Engineer: The target is the bromodomain of human CREB-binding protein: FKPEELRQALMPTLEALYRQDPESLPFRQPVDPQLLGIPDYFDIVKNPMDLSTIKRKLDTGQYQEPWQYVDDVWLMFNNAWLYNRKTSRVYKFCSKLAEVFEQEIDPV

The starting design is a 68-residue minibinder: PLDADDPNFLFFLRAQTEFVAAGGNPEALARMRREFRDAGLEDSDDRYARFMRNFLEREAERLARQAQ

Here is the predicted structure of the unmutated complex.
């Protein structure tokens, strides 16, 4: 796969996640544990991921195959489901994004 | 743990997102400060208002260092 071909095929699926308002807001930037007062975050989440990092990797050709992009998207979801309680807004927003992503990625 | 039910949580996240999307420059910082003031949060004891003040301070320090 050429980087531009991946970007053209996959960017619409990433844009669909960004369009989710307010559900995408917690995921648009890397989690900053010091700023947010959650110092245990990196003890629990070993491999952080967020929409801005995925976008940068897609824009700069860091994915060679579509499954690498999908793995990063699922890493982002799994981190949020792991760290946050099931009753939290962040957990529920994550679940909404995953639903949207499944609908968008199937035809790709 | 984050209190995602706090209405200031979403305000903070939206403001942070807009700041980064604009390029995190001095004009974006000034705009974020105006939004924070206009929302009446500058004197708030709410945890997300404190997070936003801390964020604004850190970004102002970063921009000042970059201007040297």
């Amino acid at each position: 796969f050429k980087p531009e071909e991946l970007r053209q095929a996959l960017m619409p699926t990433l844009e669909a996640l960004y369009r989710q308002d307010p559900e995408s807001l917690p995921f648009r930037q890397p989690v900053d544990p010091q700023l947010l007062g959650i110092p245990d975050y990196f003890d629990i989440v070993k491999n952080p991921m967020d929409l801005s990092t995925i976008k940068r990797k897609l824009d700069t050709g860091q994915y060679q195959e579509p499954w690498q992009y999908v793995d990063d998207v699922w890493l982002m979801f799994n981190n949020a489901w792991l760290y946050n309680r099931k009753t939290s807004r962040v957990y529920k927003f994550c679940s909404k994004l995953a639903e949207v992503f499944e609908q968008e990625i199937d035809p790709v | 743990p984050l209190d995602a039910d706090d209405p200031n949580f979403l305000f903070f996240l939206r403001a942070q997102t807009e700041f980064v999307a604009a390029g995190g420059n001095p004009e974006a910082l000034a705009r974020m400060r105006r939004e924070f003031r206009d929302a009446g949060l500058e004197d708030s004891d709410d945890r997300y208002a404190r997070f936003m003040r801390n964020f604004l301070e850190r970004e102002a320090e970063r921009l000042a260092r970059q201007a040297q």

How does it sit on the target?

Analyst: The prediction cannot place it with confidence. All structures and binding changes here are computed rather than measured.

Engineer: The first candidate is Leu10Trp + Phe55Tyr, in the binder's first and third helices. What happens?

Analyst: It is predicted to bind more tightly and becomes the incumbent, the design on which further edits are made. Trp10 lies against the target's Leu25, Pro26, Arg89, Val90 and Phe93, while Tyr55 meets target Leu35. A broad indole ring plausibly suits that largely nonpolar cluster, though this candidate cannot separate the two edits.

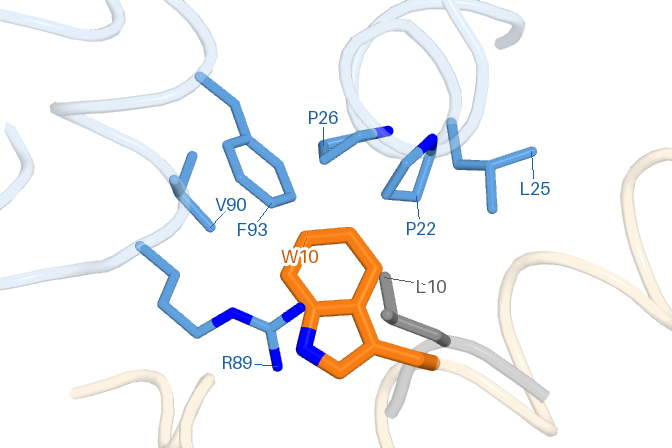
Leu10Trp is shown with the old side chain gray, the new one orange, and target residues including Leu25, Val90 and Phe93 blue. The close-ups each come from a single predicted structure, whose polar contacts are dashed; the text goes by what most predictions agree on, which may be fewer bonds.

Engineer: Binder Arg14, in the first helix, forms a salt bridge with target Asp21 and touches Leu25. What about Arg14Trp?

Analyst: Predicted affinity is far lower, so Arg14 stays. The binder has no reliable placement, perhaps because a neutral ring cannot replace the charge pairing.

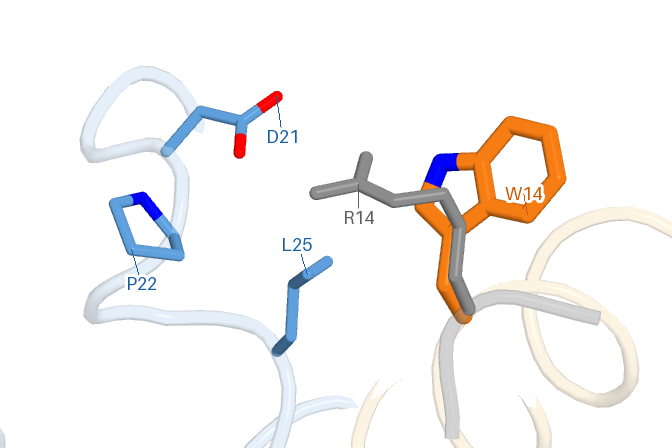
Arg14Trp is shown beside target Asp21, Pro22 and Leu25.

Engineer: Trp10Tyr changes the ring lying against the target's Leu25, Pro26, Arg89, Val90 and Phe93. How does it fare?

Analyst: It is predicted to be damaging, and the binder's position becomes uncertain. Tyrosine is also aromatic, but probably covers too little of the cluster.

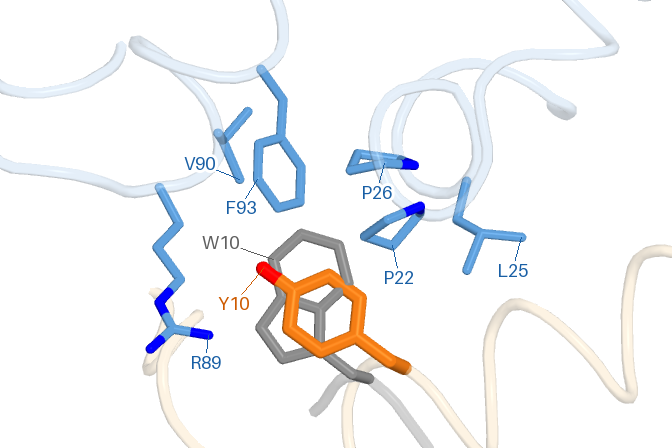
Trp10Tyr is shown among target Leu25, Pro26, Val90 and Phe93.

Engineer: And Leu2Pro + Trp10Leu? That changes the same tryptophan and a binder loop leucine touching target Leu36 and Ile38.

Analyst: This candidate is predicted to bind more weakly and is set aside. No dependable arrangement emerges. Either edit could remove useful nonpolar contact, so neither takes the blame alone.

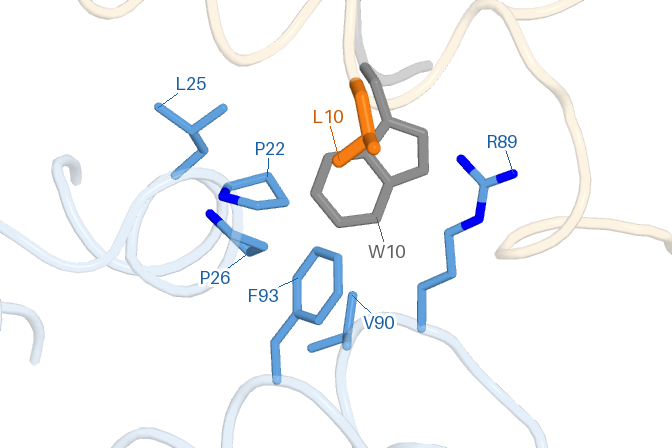
Trp10Leu is shown with target Leu25, Pro26, Arg89 and Phe93.

Engineer: Binder Tyr55 rests on target Leu35. What does reverting it with Tyr55Phe do?

Analyst: The edit is predicted to be neutral, and the incumbent keeps Tyr55. Phenylalanine reaches the same leucine, so the hydroxyl seems dispensable. That points to Trp10 as the source of the first candidate's gain.

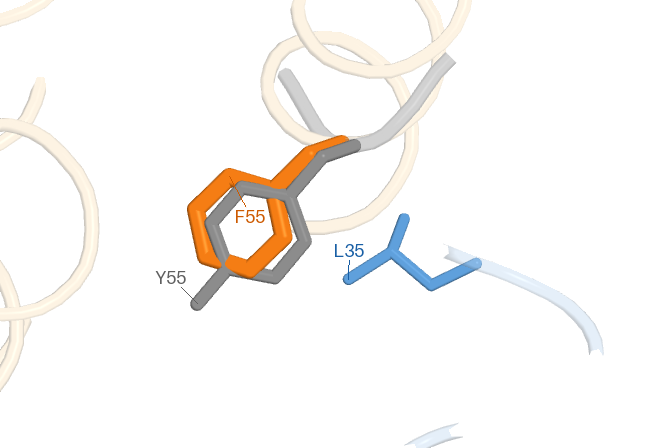
Tyr55Phe is shown next to target Leu35.

Engineer: Thr17, in the binder's first helix, contacts target Leu25 and Arg28. What comes of Thr17Ser?

Analyst: The modelled interface improves greatly, and this is the new incumbent. Ser17 hydrogen-bonds to target Arg28. Threonine branches close to the backbone, and removing that branch may let the helix sit more comfortably.

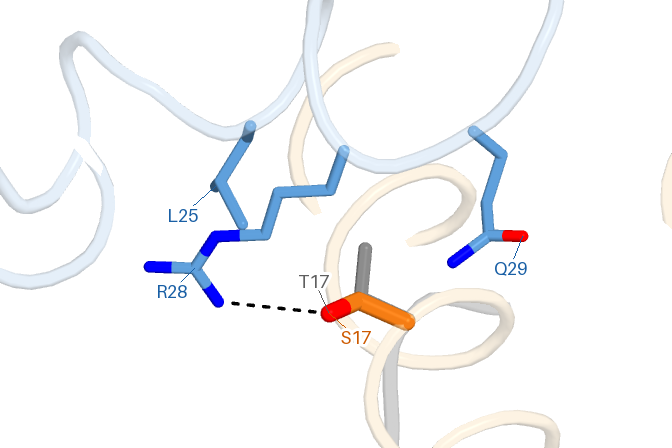
Thr17Ser is shown near target Leu25, Arg28 and Gln29.

Engineer: Phe51, in the binder's third helix, lies against target Leu36 and Gly37. How about Phe51Asp?

Analyst: Predicted affinity is higher, so Asp51 is carried forward. It only grazes target Leu35 and Leu36, but binder Arg47 gains a hydrogen bond to the backbone of that Leu36. Removing the bulky ring may let the helix settle against this target loop.

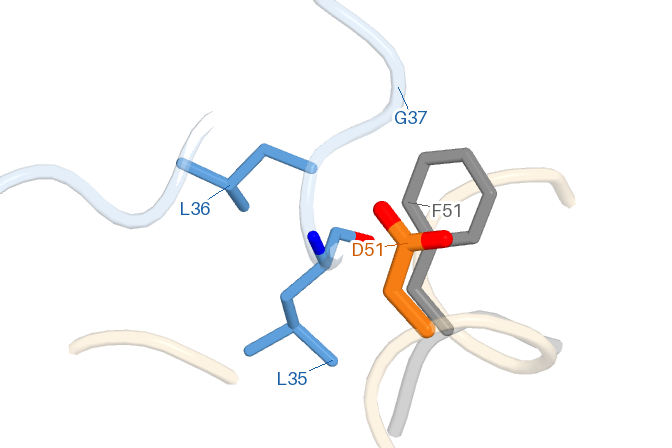
Phe51Asp is shown with target Leu35, Leu36 and Gly37.

Engineer: What if Asp51Val replaces that lightly touching aspartate?

Analyst: That is predicted to be beneficial, and Val51 joins the incumbent. It nestles against target Leu35 and Leu36. A compact nonpolar side chain likely matches these leucines better than either a charge or a large ring.

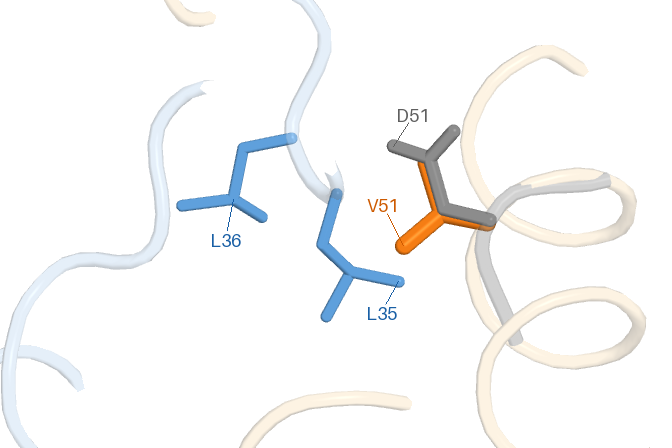
Asp51Val is shown beside target Leu35 and Leu36.

Engineer: Ser17Trp replaces the serine that hydrogen-bonds to target Arg28. What is the effect?

Analyst: It is predicted to be tolerated, with no real change, so Ser17 remains. Tryptophan leans on target Tyr18 and Arg28, while binder Gln16 loses contact with target Gln29. New packing may offset the losses, which suggests that neither small size nor the hydrogen bond is essential here.

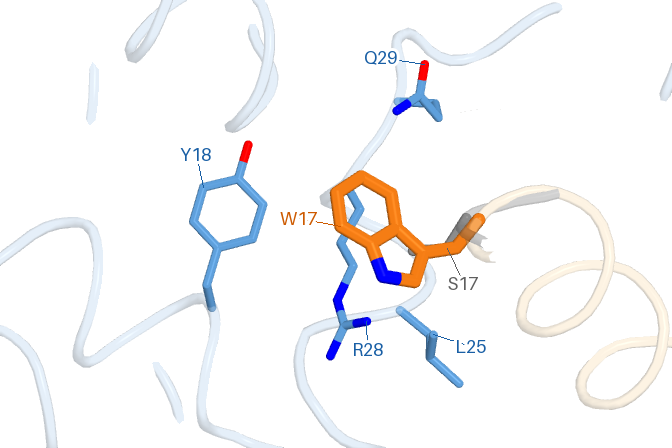
Ser17Trp is shown among target Tyr18, Leu25, Arg28 and Gln29.

Engineer: Binder Trp10 still spans the target cluster from Leu25 to Phe93. What does Trp10Leu do alone?

Analyst: The modelled interface deteriorates. Leucine retains only target Arg89 and Phe93, and although the backbone of binder Asp5 gains a hydrogen bond to that arginine, it apparently cannot make up for the lost coverage.

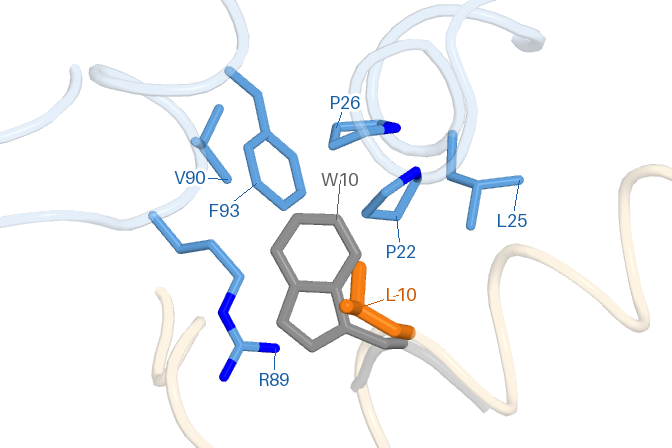
Trp10Leu is shown facing target Leu25, Arg89, Val90 and Phe93.

Engineer: Phe12, in the binder's first helix, touches target Leu35. What about Phe12Ile?

Analyst: It is predicted to bind much more weakly. Isoleucine merely brushes target Leu36, and binder Val20 loses its contact with target Gln29. The shorter, branched side chain may both miss the original leucine and shift the helix.

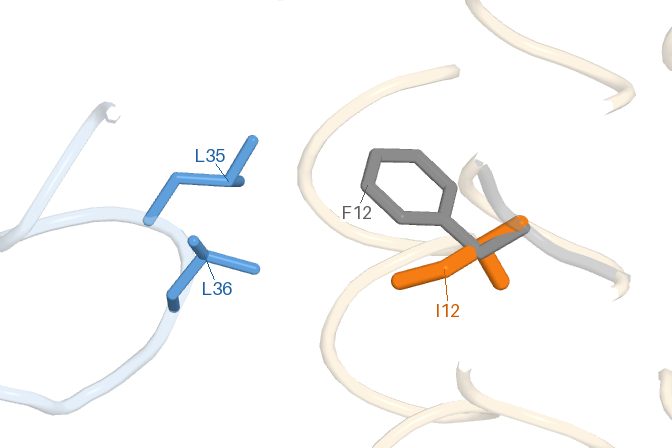
Phe12Ile is shown near target Leu35 and Leu36.

Engineer: Ala4, in the binder's loop, touches target Arg89 and hydrogen-bonds to it through its own backbone. How does Ala4Asn fare?

Analyst: Predicted affinity is lower, so Ala4 stays. Asparagine keeps that bond, adds hydrogen bonds to the backbone of target Arg89 and Val90, and rests against the valine. These contacts do not explain the decline.

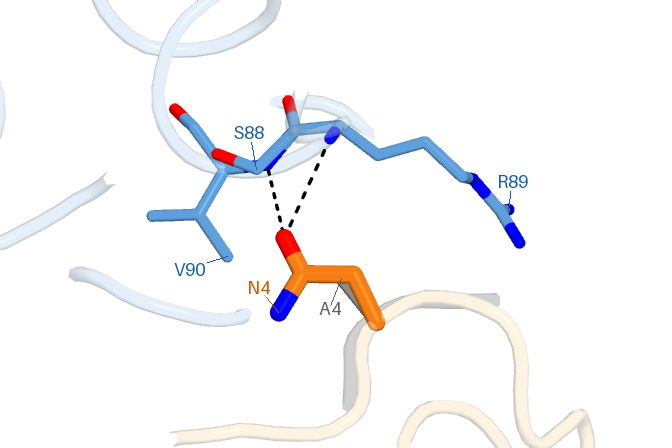
Ala4Asn is shown with target Ser88, Arg89 and Val90.

Engineer: Trp10Leu + Leu56Phe changes the tryptophan on the cluster and a third-helix leucine with no consistent target contact. What follows?

Analyst: The pair is predicted to be deleterious. Phe56 finds no lasting partner either, Leu10 again reaches only target Arg89 and Phe93, and the backbone bond from binder Asp5 reappears. The resemblance to Trp10Leu alone suggests that losing the indole is responsible.

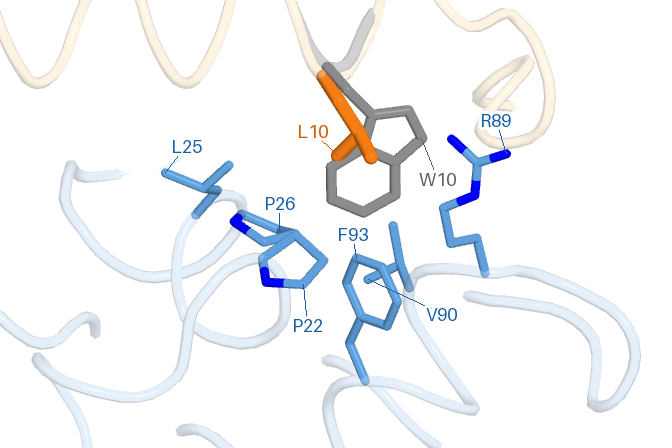
Trp10Leu is shown amid target Pro26, Arg89, Val90 and Phe93.

Engineer: And Tyr55Ile, at the ring resting on target Leu35?

Analyst: That candidate is predicted to bind more weakly. Ile55 still touches Leu35, and binder Arg58 now does too, but binder Phe12 moves from target Leu35 to Leu36, and binder Trp10 loses target Val90. A ring at position 55 may help hold the other aromatic side chains in place.

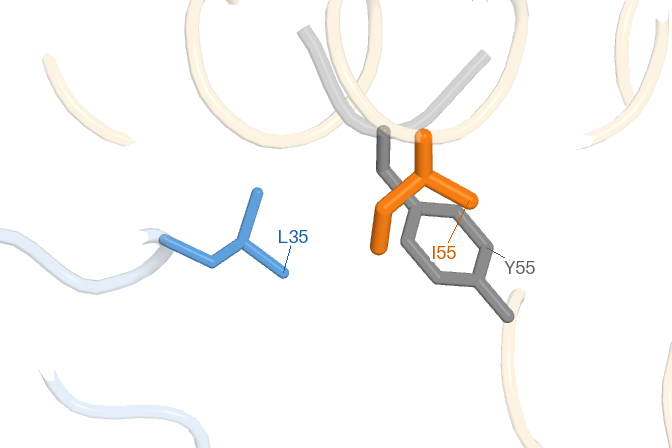
Tyr55Ile is shown beside target Leu35.

Engineer: Trp10Gln puts a polar amide where the indole covers the target cluster. What is predicted?

Analyst: The modelled interface deteriorates sharply. Gln10 touches only target Pro22 and Leu25. Binder Ala4 and Asp5 pick up contacts, but binder Phe9 loses target Val90, and the hydrogen bonds from binder Ser17 and Arg47 disappear. Losing the nonpolar anchor seems to disturb the whole interface.

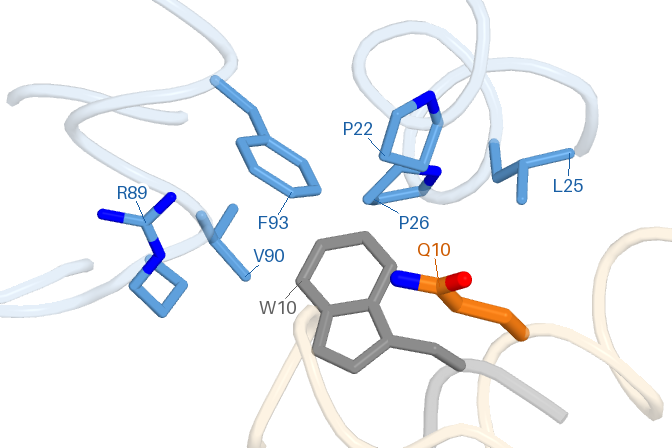
Trp10Gln is shown with target Pro22, Leu25, Val90 and Phe93.

Engineer: Binder Leu2 lies against target Leu36 and Ile38. What does Leu2Arg do?

Analyst: It is predicted to be severely damaging. Arginine instead meets target Tyr83 and hydrogen-bonds to Asn84, while binder Phe9 loses target Val90. The new polar contact is probably a poor exchange for the leucine's hydrophobic fit.

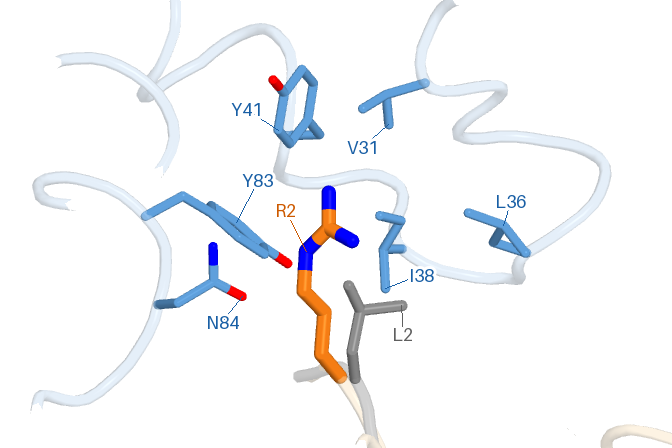
Leu2Arg is shown among target Leu36, Ile38, Tyr83 and Asn84.

Engineer: Which design comes out best overall?

Analyst: The incumbent carrying Leu10Trp + Thr17Ser + Phe51Val + Phe55Tyr. It has a confidently modelled interface and is predicted to bind far more tightly than the start. Its sequence is: PLDADDPNFWFFLRAQSEFVAAGGNPEALARMRREFRDAGLEDSDDRYARVMRNYLEREAERLARQAQ

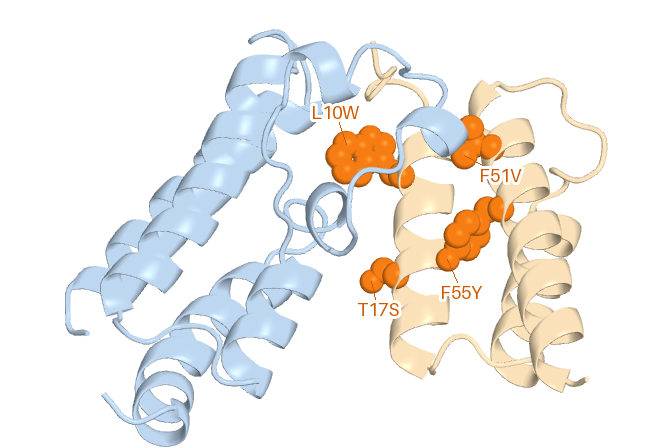
The whole final complex is shown with the target pale blue, the binder pale orange, and side chains differing from the start as orange spheres.

Engineer: What does this target want from a binder?

Analyst: The predictions favor tryptophan at binder position 10, spanning target Leu25, Pro26, Arg89, Val90 and Phe93. Along the target loop holding Leu35, Leu36 and Ile38, they favor hydrophobic binder side chains: leucine at 2, phenylalanine at 12, compact valine at 51, and tyrosine or phenylalanine at 55.

Polar contacts surround this core in the model, with binder Arg14 paired to target Asp21, binder Arg58 to target Asp32, and binder Arg47 to the backbone of target Leu36. At binder position 17, facing target Arg28, serine is favored over threonine, and tryptophan is tolerated.

The predictions argue against shrinking the binder's Trp10, trading its rings at 12 or 55 for isoleucine, putting arginine at 2, or giving up the salt bridge at 14. Extra hydrogen bonds alone are a poor guide, since Ala4Asn and Leu2Arg both add them and both lower predicted affinity.